Interviewer: What surface of the target does the binder cover?

Designer: A largely acidic face of a transcriptional regulator from Spirochaetaceae, possibly a single domain of it. The site combines strand and helix, with hydrophobic side chains among the carboxylates.

Interviewer: The target sequence is MVQRFYFIEENEEIAGVYMDREIAREEAVYLKEDHPLDHFKLYSLTMAELENYPDEFDFAEDAGLVQHI

The starting antibody Fv, numbered sequentially along each chain, is VH: QVQLVQSGAEVKKPGASVKVSCKASGYTEGSNIYHWVRQAPGQGLEWMGTIGVKARKTNYAQKFQGRVSMTRDTSTSTVYMELSSLRYEDTAVYYCARVPGSYLGGSYSDNSNVADYWGQGTLVTVSS VL: QSVLTQPASVSGSPGQSITISCTGTSSDVERRHFGSWYQQHPGKAPKLMIYEVSKRGSGVSSRFSGSKSGNTASLTISGLQAEDEADYYCFSYRGFRYAVFGGGTKLTVL

Co-folded model of the target and the binder:
Amino acid sequence: MVQRFYFIEENEEIAGVYMDREIAREEAVYLKEDHPLDHFKLYSLTMAELENYPDEFDFAEDAGLVQHI
Amino acid sequence: QVQLVQSGAEVKKPGASVKVSCKASGYTEGSNIYHWVRQAPGQGLEWMGTIGVKARKTNYAQKFQGRVSMTRDTSTSTVYMELSSLRYEDTAVYYCARVPGSYLGGSYSDNSNVADYWGQGTLVTVSS
Amino acid sequence: QSVLTQPASVSGSPGQSITISCTGTSSDVERRHFGSWYQQHPGKAPKLMIYEVSKRGSGVSSRFSGSKSGNTASLTISGLQAEDEADYYCFSYRGFRYAVFGGGTKLTVL
Repeated sequence: MVQRFYFIEENEEIAGVYMDREIAREEAVYLKEDHPLDHFKLYSLTMAELENYPDEFDFAEDAGLVQHI
Repeated sequence: QVQLVQSGAEVKKPGASVKVSCKASGYTEGSNIYHWVRQAPGQGLEWMGTIGVKARKTNYAQKFQGRVSMTRDTSTSTVYMELSSLRYEDTAVYYCARVPGSYLGGSYSDNSNVADYWGQGTLVTVSS
Repeated sequence: QSVLTQPASVSGSPGQSITISCTGTSSDVERRHFGSWYQQHPGKAPKLMIYEVSKRGSGVSSRFSGSKSGNTASLTISGLQAEDEADYYCFSYRGFRYAVFGGGTKLTVL
């Protein structure tokens, strides 16, 4: 299966990254409850796509989900 | 094996600032997120904030918002915590740590024991 | 804002089991990865004992176990030994953005 990374964007900044869609959805709900005036987006990238998205890659690397080769 | 070595103890006057360094040595695996935690004498642990060194994402506890700044220098593998407008109640031991993030994206391994890494602590004393 | 409530102290005799509780005051304590626990001996940095509710940190004895029910996480120490006398803190990651420690529990081994 294709590996996917799910990102939460809060006010146009990356606020979280997850490898499970339902966990990401649940966390987005909690973030919206805590910050009801913020704008949130939930989106995903495959591993292949991630290599073309340096900001998302850096965030995922900080989270320990990917390693820079 | 990771070792976190912090800068030495400091004595500061009220109103001053302090900048504590935390240098990582050895191979670092897993999360690149550093936590800063302080402990006043006889008190519990208090989370101050985090910095992710690649994305440079910082998150600060509300109590310290506006007084704390966390930065990094990747060339020296060092992170910094600066606390300004010091008060007597800021007297504490300040720790840097790399600890398992609770689901910062499923950074987990079911087949291995996960370790935390803590600096030795830096005593900051605020006195006149 | 999350507040994690722990008893100020607990005690037990060598060989007994004790349980330390950590109760959240909001629905976020129902989150999947709420229950982490740290041990701290005097003058030393904290050490991770339990993460993700029930997983043991590196080099942690199987005498330490974690669980969660409702909005309460529990740390259980079986076969209590003198070296277990320490302060114990629960820790919660809230909303991917920040974290909080419980107030701490002093464990005394009598």

How does it sit?

Designer: All structures and effects here are computed, with outcomes judged by a score for the modelled interface and nothing measured. Heavy CDR-H1 and CDR-H2 gather around target D58, F59, E61 and D62. Light F96 lies against the target strand at A15 to Y18, while light arginines pair with target E10, E27 and D34.

Interviewer: What happens with light R97Y?

Designer: It is predicted to impair binding. In CDR-L3, the arginine forms a salt bridge with target E10, rests against L31 and hydrogen-bonds to H35. Tyrosine contacts target F59 instead, and the pose shifts. The ring probably cannot make up for the lost charge pair.

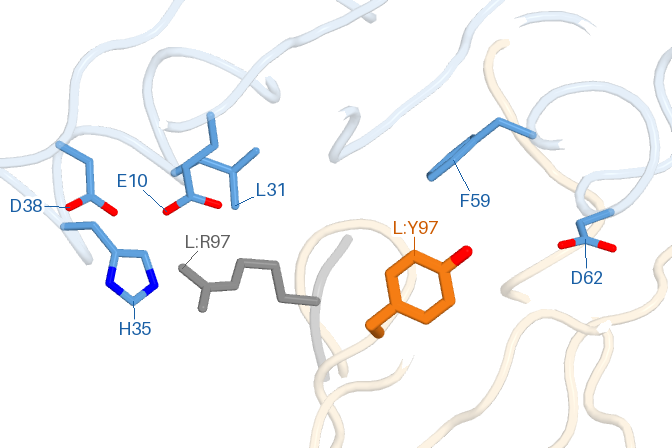
Light R97Y near target E10, L31, H35 and F59, with the old side chain gray, the new one orange and target residues blue. Here and below, any dashes link polar atoms that lie close in one sampled model; only those that persist from model to model count as bonds in the text.

Interviewer: And heavy V53M+G101Q+Y108P?

Designer: That design is a large predicted loss. Position 53 in CDR-H2 keeps its backbone hydrogen bond to target D62. In CDR-H3, position 101 has no lasting contact either way, and P108 only grazes target M19 and L65. These contacts do not explain the loss.

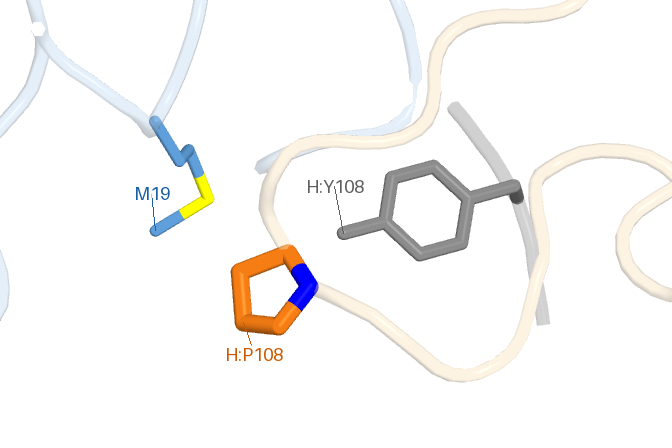
Heavy Y108P near target M19, with the old binder superimposed on the new pose.

Interviewer: What about heavy Y108P alone?

Designer: The score is essentially unchanged. Neither residue holds a contact with the target. Proline alone therefore does not account for the previous loss, and the starting design remains the parent sequence.

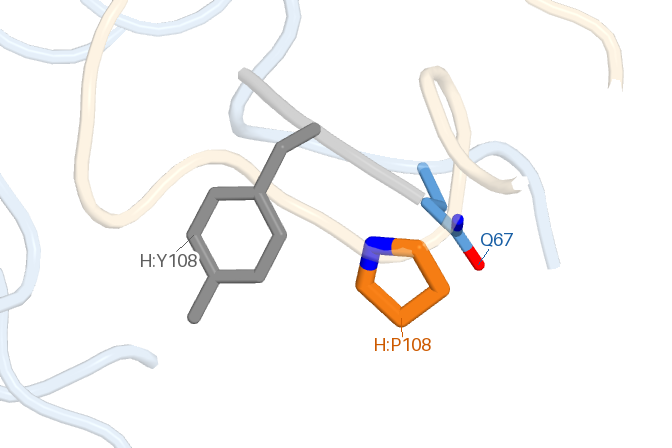
Heavy Y108P near target Q67, with the old binder superimposed on the new pose.

Interviewer: How does heavy S31G fare?

Designer: The calculation is about indifferent to it. This CDR-H1 serine hydrogen-bonds to the backbone of target D62, whereas glycine merely brushes E61 through G64. That bond seems dispensable here.

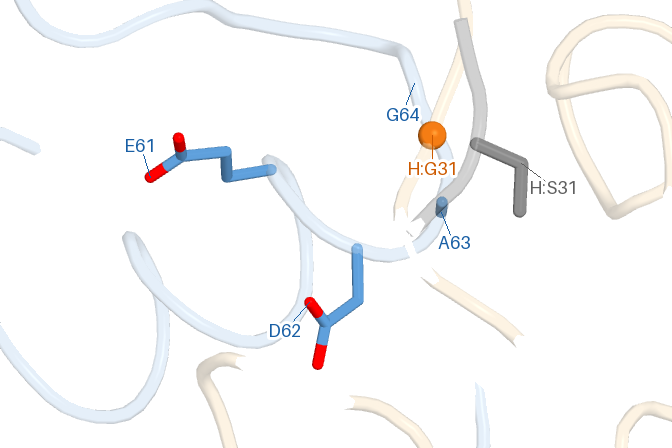
Heavy S31G beside target E61, D62, A63 and G64.

Interviewer: Take heavy A55G + light S27R.

Designer: The pair is strongly disfavored by the calculation. Heavy A55 sits against target D58 and F59 and bonds to D62 through its backbone, while light S27 in CDR-L1 has no stable contact. The variant cannot be placed reliably. Glycine may loosen CDR-H2 by removing a well-seated methyl, but the replacements are not separated.

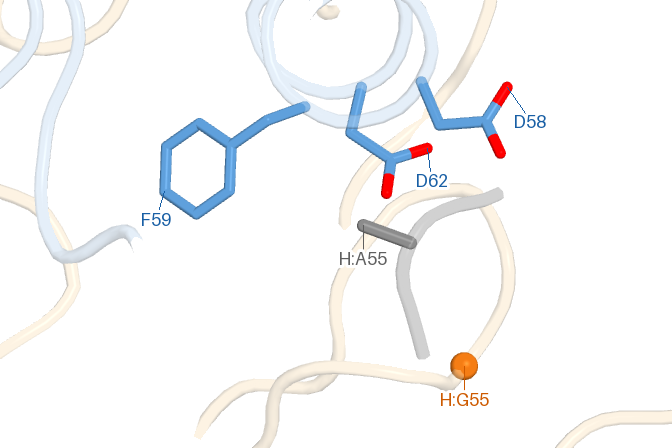
Heavy A55G near target D58, F59 and D62, with the variant superimposed on the earlier pose.

Interviewer: What does heavy G52F do?

Designer: It is predicted to destabilize the complex. Glycine hardly reaches target D62, while phenylalanine presses against both F59 and D62. More contact is no advantage here, perhaps because the ring crowds the aspartate that the neighboring backbone holds.

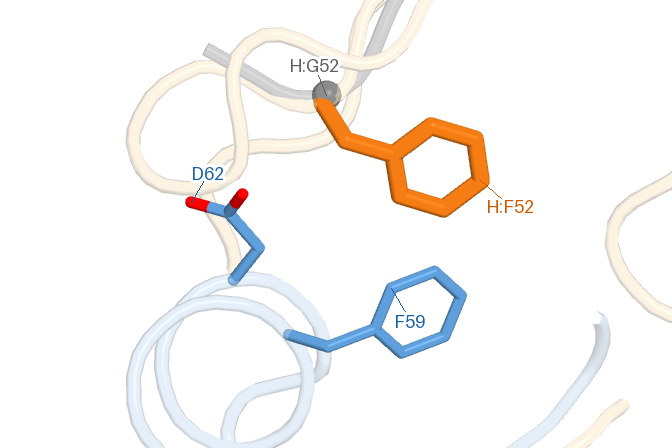
Heavy G52F beside target F59 and D62.

Interviewer: And heavy V53Q + light F96M?

Designer: This design is far inferior by the score. In the parent sequence, heavy V53 bonds to target D62 through its backbone, and light F96 covers target A15, G16, Y18 and F59. No dependable arrangement emerges afterward. A flexible methionine may cover that patch less well than a flat ring, though the glutamine could also be responsible.

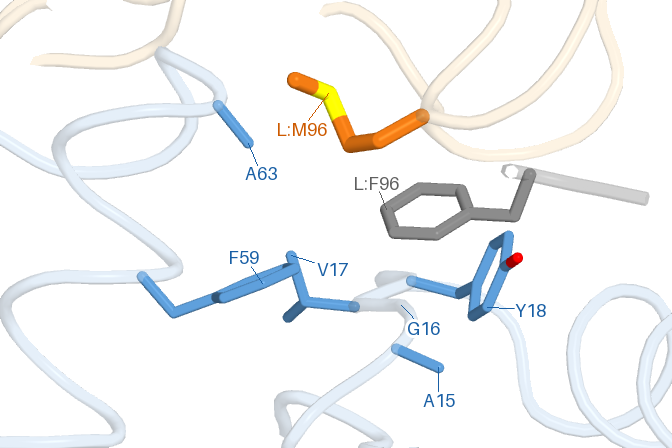
Light F96M against target A15 to Y18, F59 and A63.

Interviewer: What about heavy K54E?

Designer: It is predicted to impair binding severely. The lysine lies among target D58, E61 and D62, with a backbone hydrogen bond to D62. With glutamate, the model finds no trustworthy placement. A negative charge amid those carboxylates is probably repelled.

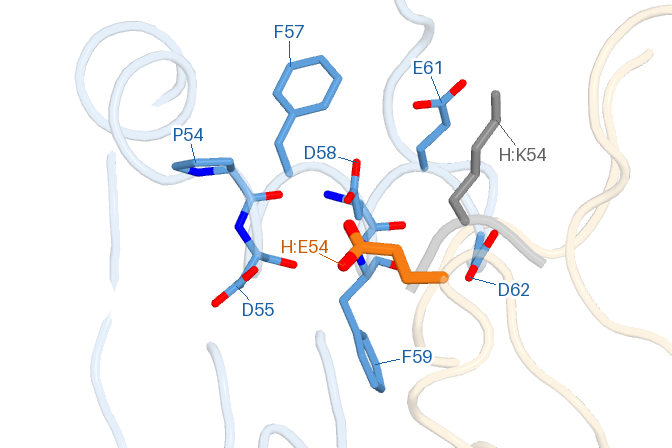
Heavy K54E near target D58, E61 and D62, with the variant superimposed on the earlier pose.

Interviewer: How about heavy S107T?

Designer: Predicted binding stays about level. This CDR-H3 serine only skims target A63, G64 and L65, and threonine makes no persistent contact. There seems to be little to lose there.

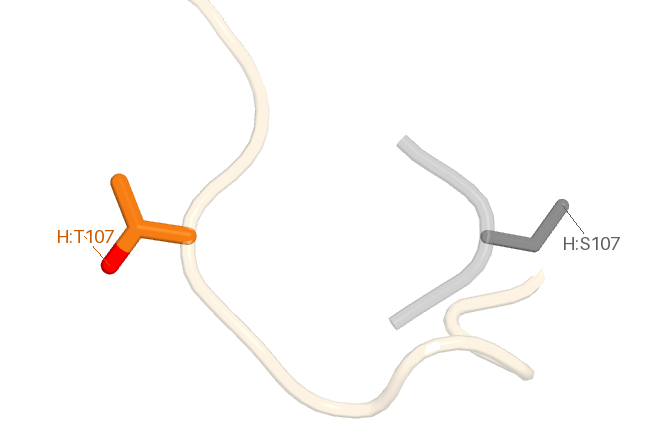
Heavy S107T, with the old binder superimposed on the new pose and no target residue near enough to draw.

Interviewer: And heavy G101M+N113D?

Designer: There is no appreciable predicted gain or loss. Methionine just reaches target A63, where glycine has no regular contact, and position 113 stays off the target. Nearby, heavy L104 settles against target L65, without evident benefit.

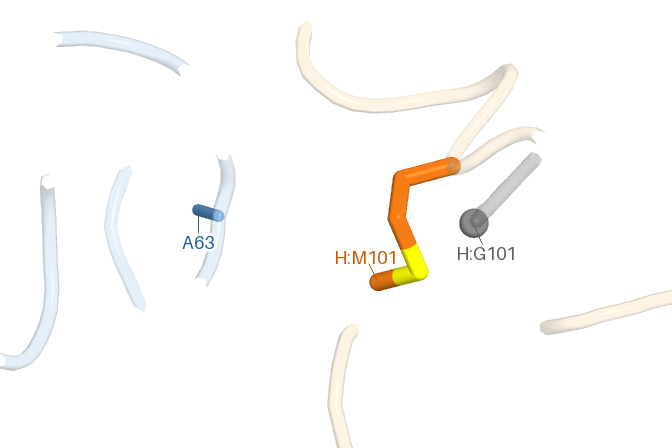
Heavy G101M near target A63.

Interviewer: What comes of heavy N111G + light R32Y?

Designer: They are roughly neutral by the score. Heavy 111 engages nothing either way, while light 32 gives up its contact with target I23. The pose shifts: light R94 loses its salt bridge to target D34, and light F96 leaves G16 and Y18. Meanwhile light E30 gains a backbone hydrogen bond to target Y30, and light R94 leans on that ring, which may compensate.

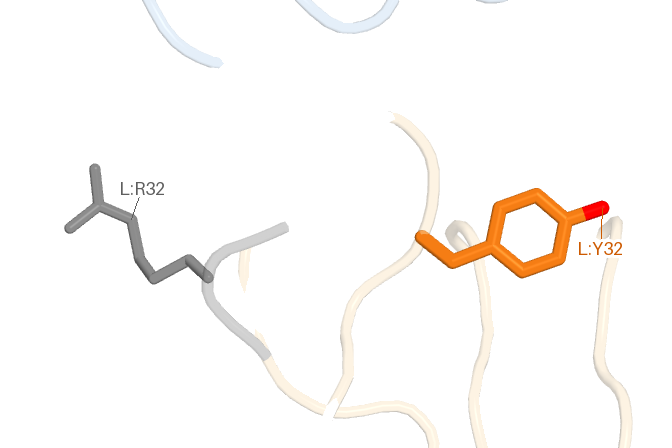
Light R32Y, with the old binder superimposed on the new pose and no target residue near enough to draw.

Interviewer: Consider heavy V53Y + light R31V+F96T.

Designer: The calculation disfavors that design by a wide margin, and its placement is uncertain. The replacements remove light R31, which pairs with target E27 and D34 and rests on Y30, and the light F96 ring over the strand. They also add bulk at heavy 53, whose backbone holds target D62. Each could plausibly hurt, so none can be singled out.

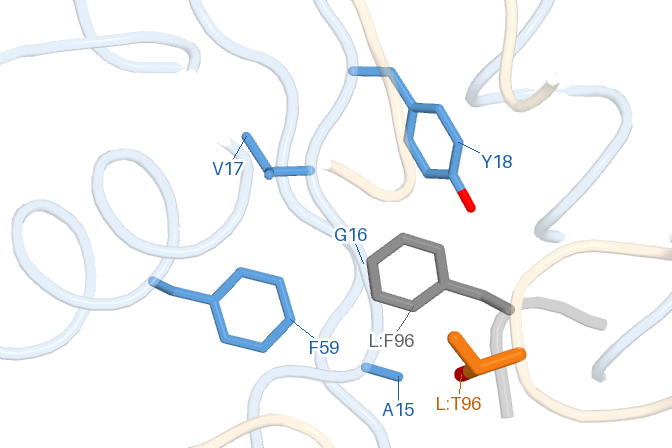
Light F96T against target A15 to Y18 and F59.

Interviewer: What about heavy G30R+N32Y?

Designer: That is a predicted loss. Like glycine, arginine only fringes target E61 and G64, adding a faint touch on Q67. Y32 retains the backbone bond and packing with target D62, but lacks the asparagine's hydrogen bond to the E61 backbone. That missing bond is a plausible cause, though it is not isolated.

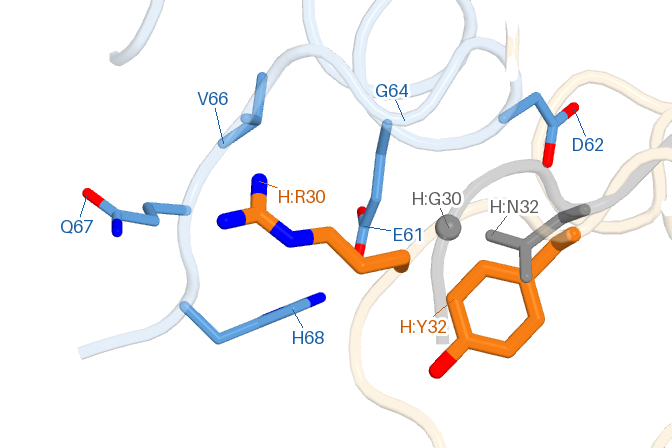
Heavy G30R+N32Y near target E61, D62, G64 and Q67.

Interviewer: And heavy R56G+Y108P+S112G?

Designer: This design is predicted to improve binding and becomes the parent sequence. Position 56 is only marginally in touch with target D62 before and after, and 108 and 112 hold no contact, so the contacts offer no explanation. Since Y108P alone is neutral, the glycines probably contribute, perhaps by letting the loops adopt different shapes.

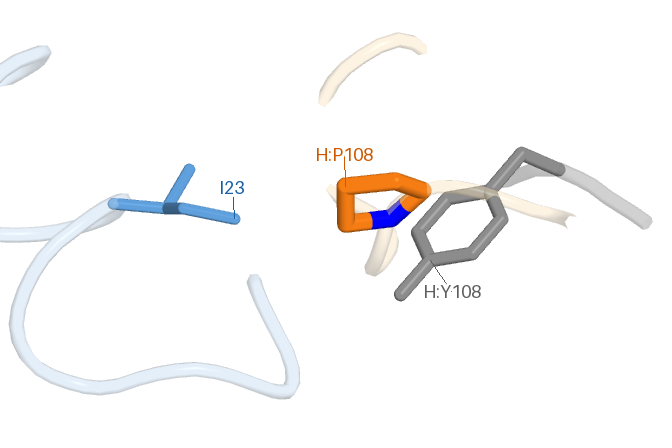
Heavy Y108P near target I23, with the old binder superimposed on the new pose.

Interviewer: What does heavy I33R do?

Designer: It is predicted to destabilize the complex greatly. Both residues lie against target D62, but with arginine the pose shifts. Heavy N32 loses its packing on target D62, heavy A55 leaves F59, and light R31 loses its salt bridge to D34. New light-chain contacts with target E10, A15 and Y30 do not offset this. Despite its complementary charge, arginine may be too long for the space.

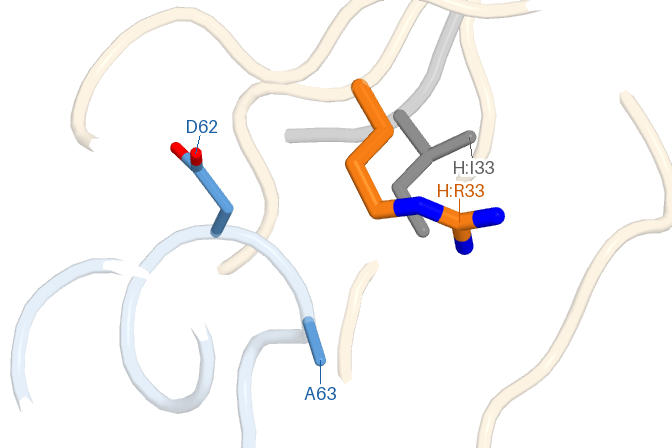
Heavy I33R beside target D62 and A63.

Interviewer: How does heavy V53M+G101Q fare on this parent sequence?

Designer: The pair is favored by the calculation and is carried forward. M53 preserves the backbone bond to target D62, and Q101 still has no firm contact. Heavy S31 trades its bond to target D62 for contact with A63, and light F96 leaves F59, which hardly explains a gain. The same pair with Y108P is a large predicted loss on the starting sequence, so its effect appears to depend on heavy R56G, S112G or both.

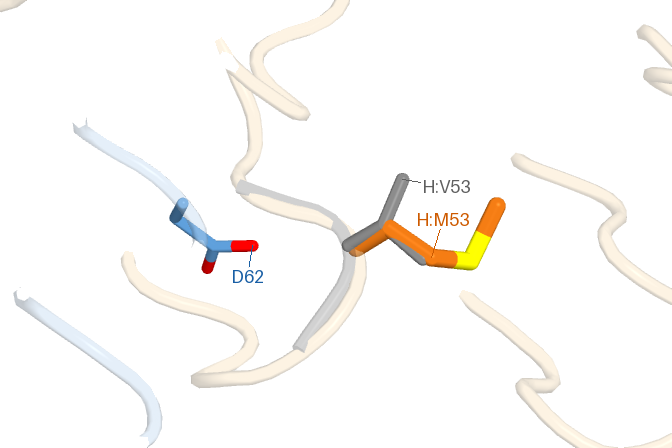
Heavy V53M beside target D62.

Interviewer: And heavy V99L?

Designer: It is superior by the score and joins the parent sequence. Neither residue, at the base of CDR-H3, makes a sustained target contact. However, heavy L104 gains a backbone-to-backbone hydrogen bond with target M19, light F96 gains contact with G16, and heavy S31 returns from A63 to its bond with D62. Leucine may support the loops from behind.

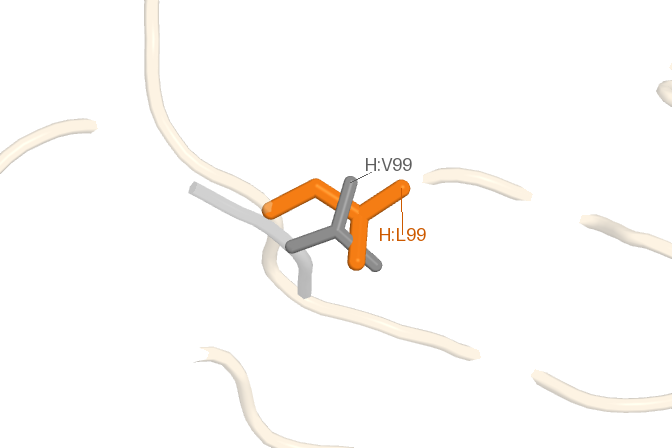
Heavy V99L, with no target residue near enough to draw.

Interviewer: Which design is best overall?

Designer: The one carrying heavy V53M+R56G+V99L+G101Q+Y108P+S112G, with the light chain unchanged. It is far superior to the start by the score, and its modelled interface is confident.

Its sequence is VH: QVQLVQSGAEVKKPGASVKVSCKASGYTEGSNIYHWVRQAPGQGLEWMGTIGMKAGKTNYAQKFQGRVSMTRDTSTSTVYMELSSLRYEDTAVYYCARLPQSYLGGSPSDNGNVADYWGQGTLVTVSS VL: QSVLTQPASVSGSPGQSITISCTGTSSDVERRHFGSWYQQHPGKAPKLMIYEVSKRGSGVSSRFSGSKSGNTASLTISGLQAEDEADYYCFSYRGFRYAVFGGGTKLTVL

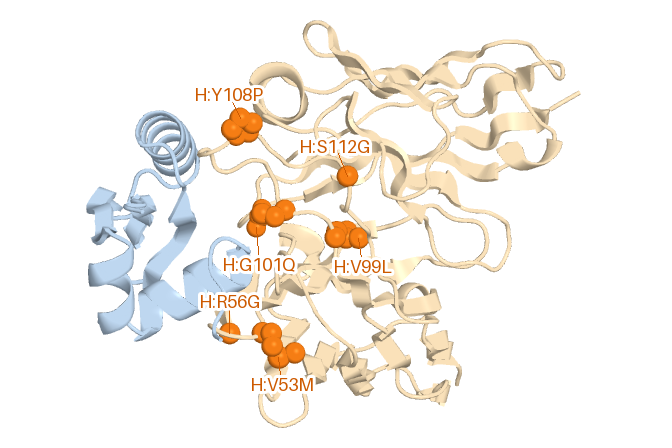
The whole final complex, with the target pale blue, the binder pale orange and side chains that differ from the start as orange spheres.

Interviewer: So what does this target want from a binder?

Designer: The predictions favor heavy CDR-H1 and CDR-H2 wrapped closely around target D62, with backbone hydrogen bonds from positions 32 and 53 to 55. That arrangement has glycine at heavy 52, a compact hydrophobic residue at 33, and lysines at 54 and 57 pairing with target E61 and E13. Heavy N32 and A55 look worth keeping, though they are only tested in combinations. In CDR-H3, heavy Y103 and L104 supply hydrophobic surface for target I23, Y18 and L65.

On the light chain, the predictions favor R97 opposite target E10. The best design also has R94 pairing with target E27 and D34, R31 against Y30, and Y98 hydrogen-bonded to H35. An aromatic at light 96 seems to suit the target strand and F59, although that evidence also comes from combined replacements.

The calculation argues against an acid at heavy 54, bulk at heavy 52, arginine at heavy 33 and tyrosine at light 97. Its gains come from positions with little or no side-chain contact, so it favors preserving the contacting side chains while adjusting the loops that present them.